# A nanobody on the RPC9 subunit of RNA polymerase III: what each change does at the interface

## How the starting design sits

The target is RPC9, a subunit of DNA-directed RNA polymerase III, here from the green plant lineage (Streptophyta). The binder is a nanobody, a single antibody domain that reaches its target mostly through three loops.

Target sequence: MKVLDASAGLLTNFEVLEVLKERGTRTEADESGVPGPATPSEQKVHDYLVHSPAGTQTRKSIQTFTEAIKELELLKAEKLQMVNLRPSIPVEVHLVVEDCDERLTTDAVEALIATVDETLPPAPEAAGPTEDEAT

Starting nanobody: QVQLQESGGGLVQAGGSLRLSCAVSGITASDNSMYWYRQAPGKQRELVAIIYKNGIIYYADSAKGRFTISRDNTKNTVYLQMDNLKPEDTAVYYCNALSNGDFYWGQGTQVTVSS

Residues are counted in order along each chain as shown, not by an antibody numbering scheme. The structures and the outcomes are all computed, not measured, so every statement about binding is a prediction.

The nanobody sits on a largely helical surface of the target, rich in acids. In its second loop, Tyr52 hydrogen-bonds to the backbone of target Ala68 and rests on target Ala111, Lys53 forms a salt bridge with target Glu118, and Asn54 hydrogen-bonds to the backbone of target Asp107. Ile50 and Ile56 lie against target Glu71 and Asp107. In the third loop, Asp102 pairs with target Lys60, Phe103 covers target Thr64, Glu67 and Ala68, and Leu98 touches target Glu118 and Thr119. Tyr35 in the first loop leans on target Ala68, and Tyr37 in the framework hydrogen-bonds to target Glu67. This design is the first baseline.

## The second loop and the base of the third

Step 1: What do valine in place of Tyr52, histidine in place of Lys53 and lysine in place of Asn100 do together?

Result: Predicted binding is far weaker, and the baseline stays as it is. The model finds no dependable placement for the variant. Tyr52 and Lys53 supply a hydrogen bond and a salt bridge, while Asn100 meets target Glu118 through its backbone. Valine has no polar group in its side chain, so it probably cannot replace the tyrosine's hydrogen bond, though the three changes cannot be separated.

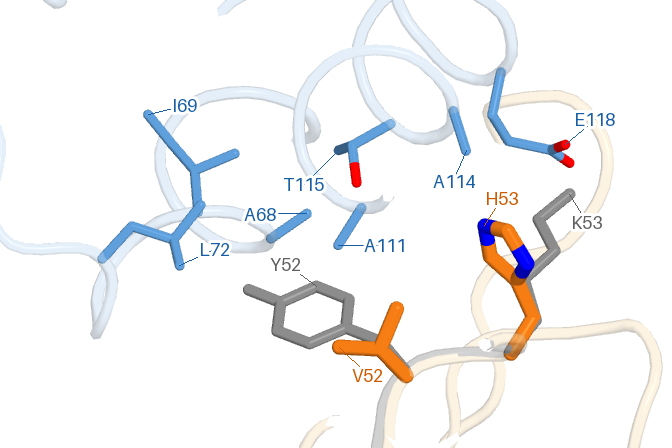
Valine in place of Tyr52 and histidine in place of Lys53, laid onto the earlier design's pose near target Ala68, Ala111 and Glu118, with old side chains gray, new ones orange and target residues blue. Dashes in these pictures mark polar contacts in a single prediction; the discussion ignores those that don't recur across predictions.

Step 2: What happens with serine in place of Ile50, leucine in place of Ile56 and proline in place of Phe103?

Result: The trio is computed to be highly unfavorable, so the baseline is kept. No reliable pose emerges. All three original residues make nonpolar contact: Ile50 with target Glu71, Ile56 with target Asp107, and Phe103 with target Thr64, Glu67 and Ala68. A likely factor is that proline lacks the broad aromatic ring that covers this patch, but the other two changes may matter as much.

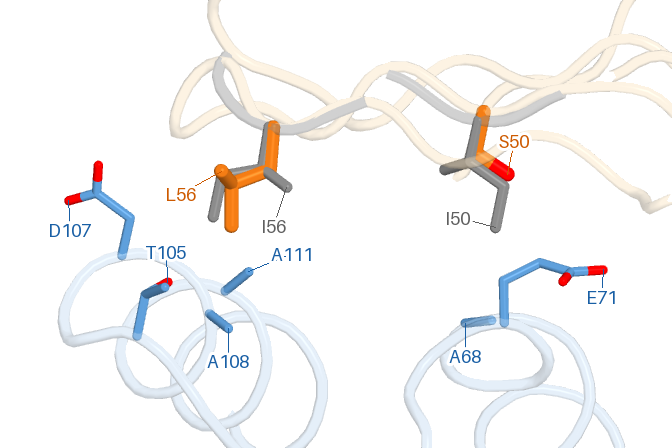
Leucine in place of Ile56 and serine in place of Ile50, laid onto the earlier design's pose near target Glu71, Asp107 and Ala108.

Step 3: How does the design respond to tryptophan in place of Tyr52, serine in place of Asn54 and histidine in place of Ile56?

Result: It ranks far lower, and the baseline does not move. The variant's position on the target is too uncertain to read new contacts from. All three changes fall in the second loop, where Tyr52 and Asn54 each hydrogen-bond to the target's backbone. Tryptophan keeps an aromatic ring but is bulkier than tyrosine, which may suit the space beside target Ala68 and Ala111 poorly.

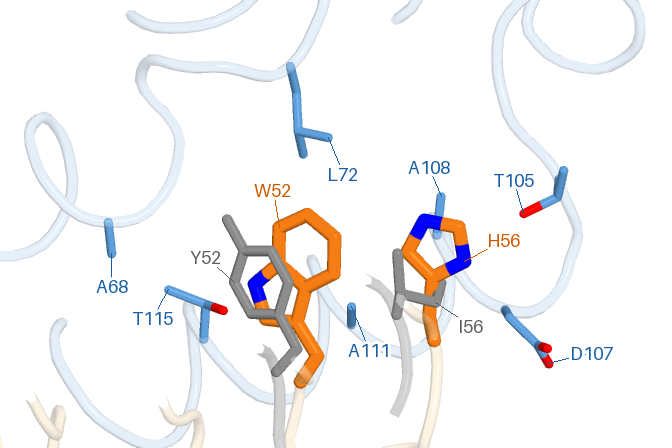
Tryptophan in place of Tyr52 and histidine in place of Ile56, near target Ala68, Asp107 and Ala111.

Step 4: What do leucine in place of Ile56, isoleucine in place of Asn100 and tyrosine in place of Phe103 bring?

Result: Predicted binding is much weaker, and the baseline carries on unchanged. Again the model cannot settle the complex. These swaps look mild on paper: leucine is as nonpolar as isoleucine, tyrosine keeps the ring of Phe103, and Asn100 uses its backbone, not its side chain, to reach target Glu118. The old contacts do not readily explain so large a drop.

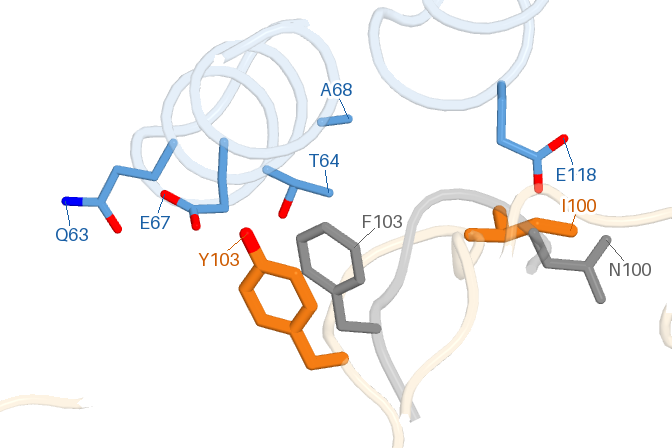
Tyrosine in place of Phe103 and isoleucine in place of Asn100, laid onto the earlier design's pose near target Thr64, Glu67 and Glu118.

## The tip of the third loop and its neighbors

Step 5: What does histidine in place of Ser99 do on its own?

Result: This change is computed to be favorable and becomes part of the baseline. Its contacts are modest: residue 99 makes only slight contact with target Glu118 before and after, and the backbone hydrogen bond from neighboring Gly101 to that glutamate disappears. The listed contacts therefore do not account for the gain. Because the change is made alone, however, the gain belongs to it.

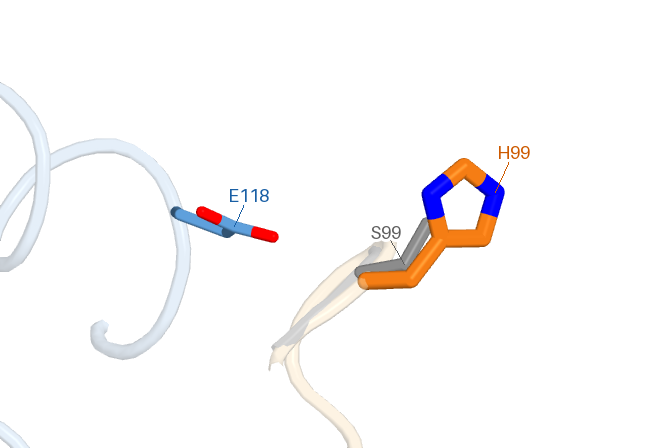
Histidine in place of Ser99, beside target Glu118.

Step 6: What follows from valine in place of Tyr35, phenylalanine in place of Tyr52 and serine in place of Asp102?

Result: The variant ranks far lower, leaving the baseline with His99 in place. No trustworthy pose is found. Tyr35 rests on target Ala68, Tyr52 hydrogen-bonds to that residue's backbone, and Asp102 holds a salt bridge with target Lys60. Serine carries no charge, so the loss of that salt bridge probably contributes, alongside whatever the other two changes cost.

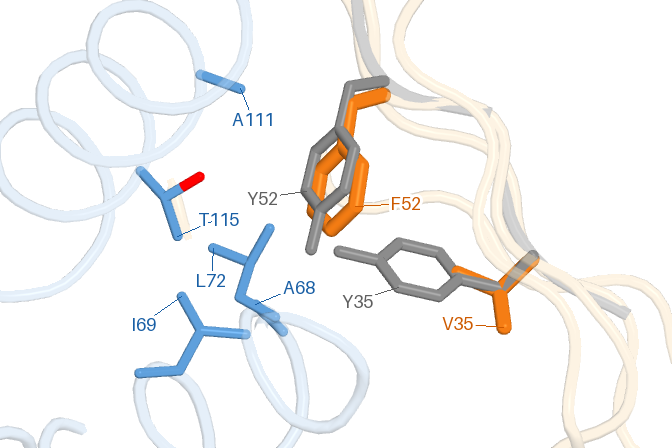
Phenylalanine in place of Tyr52 and valine in place of Tyr35, laid onto the earlier design's pose near target Ala68, Leu72 and Ala111.

Step 7: What do phenylalanine in place of Tyr35, serine in place of Gly101 and threonine in place of Phe103 do?

Result: Predicted binding falls steeply, and the baseline is retained. The model gives no clear view of how this variant would sit. Phenylalanine keeps the ring at position 35, and Gly101 only grazes target Thr64, Glu118 and Thr119 beforehand. Threonine is much smaller than Phe103 and not aromatic, so it probably covers target Thr64, Glu67 and Ala68 less well, though the trio hides each share.

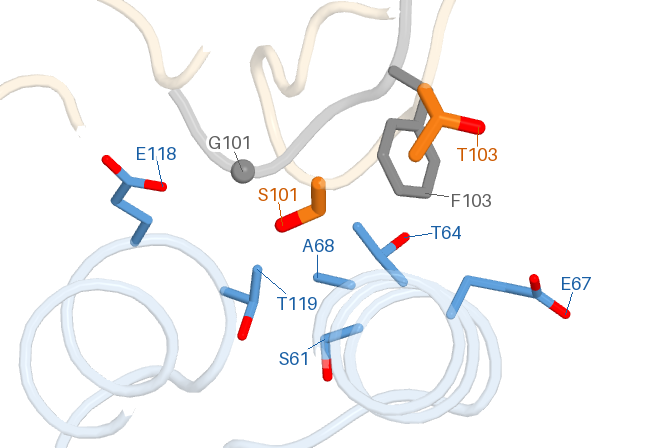
Threonine in place of Phe103 and serine in place of Gly101, near target Thr64, Glu67, Ala68 and Glu118.

Step 8: What is the effect of glutamine in place of Lys53, histidine in place of Asn54 and glutamate in place of Asp102?

Result: The set is computed to be strongly unfavorable; the baseline remains. The complex has no well-defined arrangement. Before the changes, Lys53 pairs with target Glu118, Asn54 bonds to the backbone of target Asp107, and Asp102 pairs with target Lys60. Glutamine is neutral, so it cannot keep the salt bridge of Lys53, a plausible part of the loss. Glutamate does keep the negative charge at 102, so charge there is not the whole story.

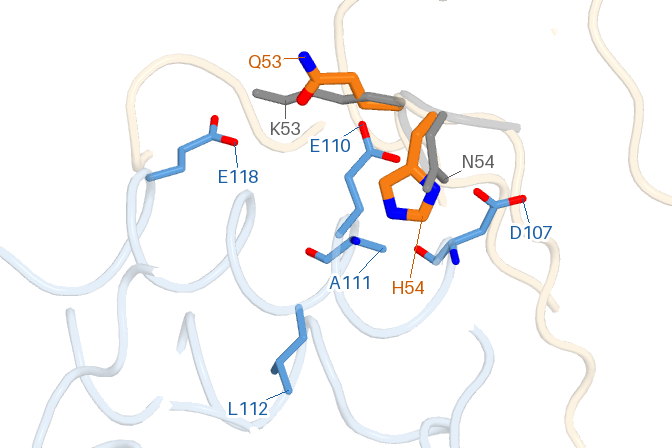
Histidine in place of Asn54 and glutamine in place of Lys53, laid onto the earlier design's pose near target Asp107, Ala111 and Glu118.

## The first loop and the outer edge of the second

Step 9: How do lysine in place of Asn54, aspartate in place of Tyr59 and asparagine in place of His99 fare together?

Result: They rank far lower, so His99 and the rest of the baseline stay. No firm pose results. Asn54 contributes a hydrogen bond to target Asp107, while Tyr59 and His99 have only light contact with target Glu71 and Glu118. Aspartate at 59 places a negative charge near the negative Glu71, and repulsion there may add to the loss.

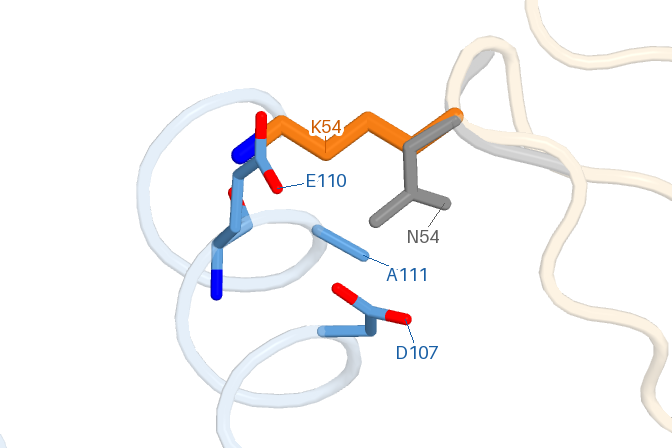
Lysine in place of Asn54, laid onto the earlier design's pose near target Asp107, Glu110 and Ala111.

Step 10: What does glycine in place of Ser33 do alone?

Result: Predicted binding is weaker, though without the collapse of a lost pose, and the baseline keeps Ser33. Ser33 has no steady target contact, and Gly33 only brushes target Glu118, yet the whole nanobody shifts. Tyr52 gains hydrogen bonds to the backbone of target Ala111 and to target Thr115, and now touches target Ala114. Tyr35, Tyr37 and Ile50 lose their contacts with target Ala68, Glu67 and Glu71. The likely reading is that the gains do not repay these losses.

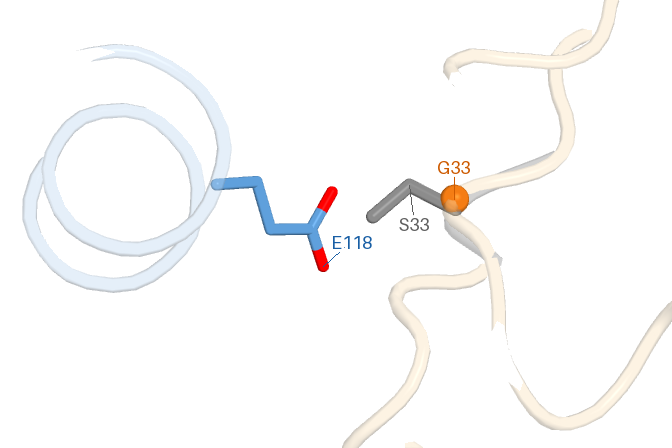
Glycine in place of Ser33, with the old binder laid onto the new pose, beside target Glu118.

Step 11: What happens with tyrosine in place of Ile50, methionine in place of Tyr52 and arginine in place of Asn54?

Result: The combination is computed to be very unfavorable, and the baseline holds. The predicted placement is unreliable. Ile50 lies on target Glu71, and Tyr52 and Asn54 bond to the target's backbone. Methionine has no hydroxyl, so it probably cannot restore the hydrogen bond of Tyr52. Arginine's positive charge near target Asp107 does not rescue the group.

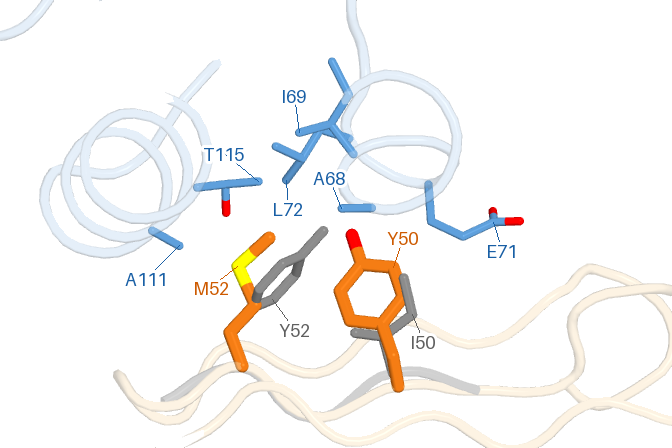
Methionine in place of Tyr52 and tyrosine in place of Ile50, laid onto the earlier design's pose near target Ala68, Glu71 and Ala111.

## Where the second and third loops meet the acidic helix

Step 12: What do arginine in place of Lys53, valine in place of Ile56 and leucine in place of Gly101 do as a set?

Result: The set ranks higher, and all three changes join the baseline. The pose shifts, and the contacts of Tyr35, Tyr37 and Ile50 with target Ala68, Glu67 and Glu71 are lost. In return, Arg53 forms a salt bridge with target Asp117 and lies along Glu118, Val56 meets target Glu110, and Leu101 covers target Lys60, Ser61, Thr64 and Thr119 while its backbone hydrogen-bonds to Thr64. Ser33 now hydrogen-bonds to target Glu118. Leucine has a sizable side chain where glycine has none, which probably helps, but the three changes share the credit.

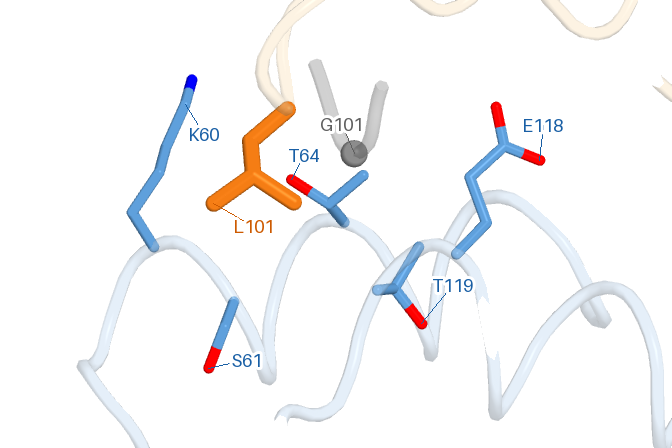
Leucine in place of Gly101, near target Lys60, Ser61, Thr64 and Thr119.

Step 13: What follows from tyrosine in place of Arg53, histidine in place of Leu98 and phenylalanine in place of Leu101?

Result: Predicted binding is far weaker; Arg53, Leu98 and Leu101 all stay in the baseline. The model no longer places the nanobody with any certainty. Arg53 pairs with target Asp117, Leu98 touches target Thr64 and Glu118, and Leu101 fills the area around target Lys60 and Thr64. Tyrosine is neutral, so losing the salt bridge is one probable cost among three possible ones.

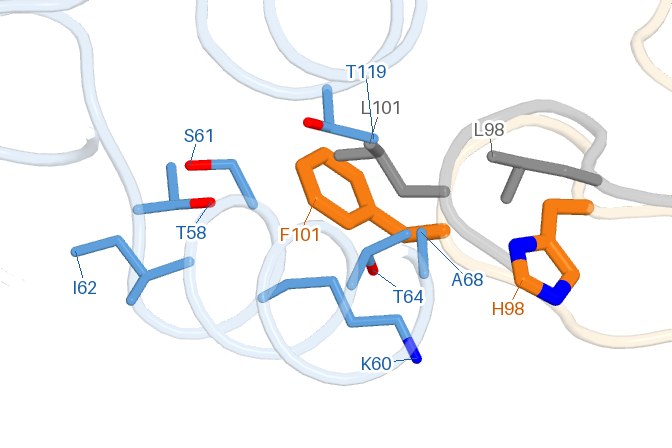
Phenylalanine in place of Leu101 and histidine in place of Leu98, laid onto the earlier design's pose near target Lys60, Ser61, Thr64 and Thr119.

Step 14: What do valine in place of Ala29, glycine in place of Ser33 and aspartate in place of Asn100 do together?

Result: They are computed to be favorable and enter the baseline together. Residues 29 and 100 have no steady target contact before or after. At 33, a backbone hydrogen bond to target Glu118 takes over from the serine's bond. Tyr52 adds contact with target Thr115 and Glu118, and Arg53 adds a hydrogen bond to the backbone of target Asp117, while Leu98 lets go of Glu118. The additions around Tyr52 and Arg53 may explain the gain, but no single change can claim it.

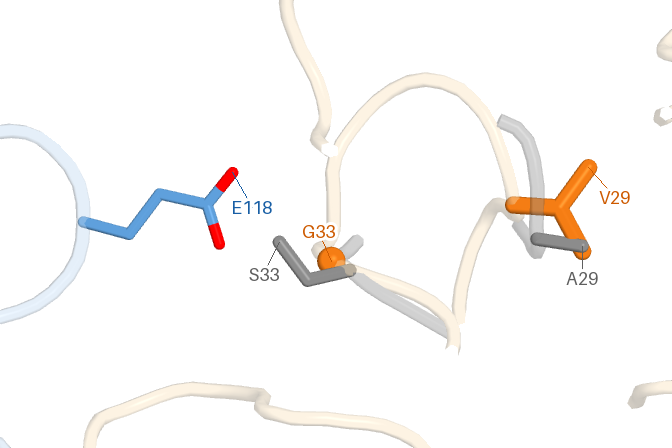
Glycine in place of Ser33 and valine in place of Ala29, near target Glu118.

Step 15: What is the result of leucine in place of Tyr52, serine in place of Leu101 and asparagine in place of Asp102?

Result: The variant ranks far lower, and the baseline is untouched. Its pose cannot be trusted. Tyr52 now bonds to target Thr115 and the backbone of Ala111, Leu101 covers target Lys60 and Thr64, and Asp102 pairs with Lys60. Asparagine is uncharged, so the salt bridge to Lys60 is probably lost, on top of any harm from the other changes.

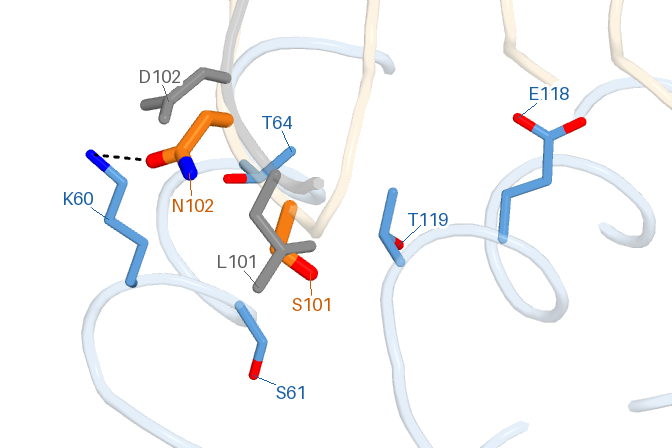
Serine in place of Leu101 and asparagine in place of Asp102, near target Lys60, Ser61, Thr64 and Thr119.

Step 16: How does the design take lysine in place of Val56, asparagine in place of Leu98 and asparagine in place of Asp102?

Result: Predicted binding is much weaker, and the baseline stands. No stable picture of the complex appears. Val56 lies against target Glu110, Leu98 against target Thr64, and Asp102 pairs with target Lys60. Lysine could in principle attract Glu110, yet the set fails; neutral asparagine at 102 is again a likely contributor.

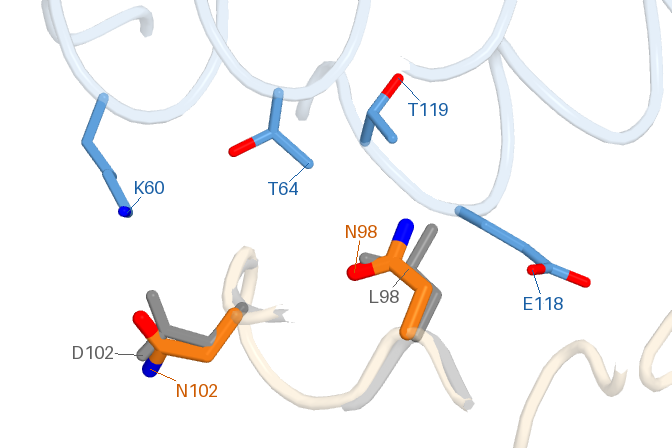
Asparagine in place of Leu98 and asparagine in place of Asp102, laid onto the earlier design's pose near target Lys60, Thr64 and Glu118.

The overall best is the baseline reached at step 14, and it ranks far higher than the starting design. It carries Val29, Gly33, Arg53, Val56, His99, Asp100 and Leu101. Its predicted interface is held with moderate confidence.

Final nanobody: QVQLQESGGGLVQAGGSLRLSCAVSGITVSDNGMYWYRQAPGKQRELVAIIYRNGVIYYADSAKGRFTISRDNTKNTVYLQMDNLKPEDTAVYYCNALHDLDFYWGQGTQVTVSS

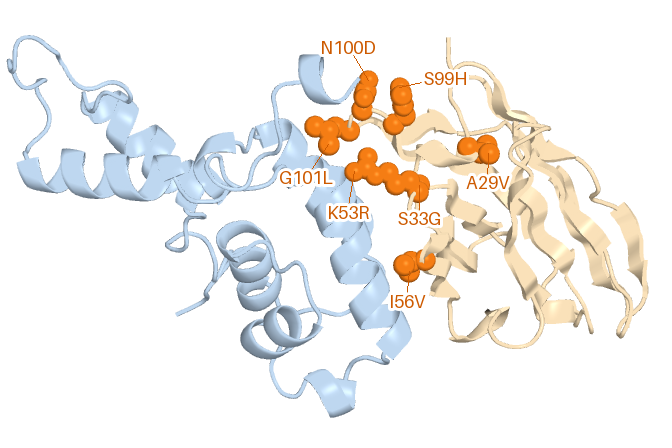
The whole final complex, with the target pale blue, the binder pale orange and the side chains that differ from the start shown as orange spheres.

## What this target wants from a binder

The predictions favor a positive side chain at position 53, facing target Asp117 and Glu118. Arginine appears in a favorable set, while the neutral or weakly basic replacements histidine, glutamine and tyrosine appear only in failing ones. They also favor a negative residue at 102 to pair with target Lys60, specifically aspartate: serine, asparagine and even glutamate all sit in failing sets.

Tyrosine at 52 looks central, since it combines an aromatic ring with hydrogen bonding beside target Ala111 and Thr115. Valine, tryptophan, phenylalanine, methionine and leucine all fail there, though always with other changes. Phenylalanine at 103 and leucine at 98 and 101 supply the nonpolar cover around target Thr64, and polar or differently shaped replacements are best avoided. At 56, small, nonpolar valine is part of a favorable set, whereas histidine and lysine are not.

Two positions call for care. Histidine at 99 is favored on its own, for reasons the contacts do not show. Glycine at 33 is unfavorable alone in the earlier pose but belongs to a favorable set after the shift, so the value of a change depends on the pose around it. Most failures involve three changes at once, so they warn against combinations more firmly than against any single residue.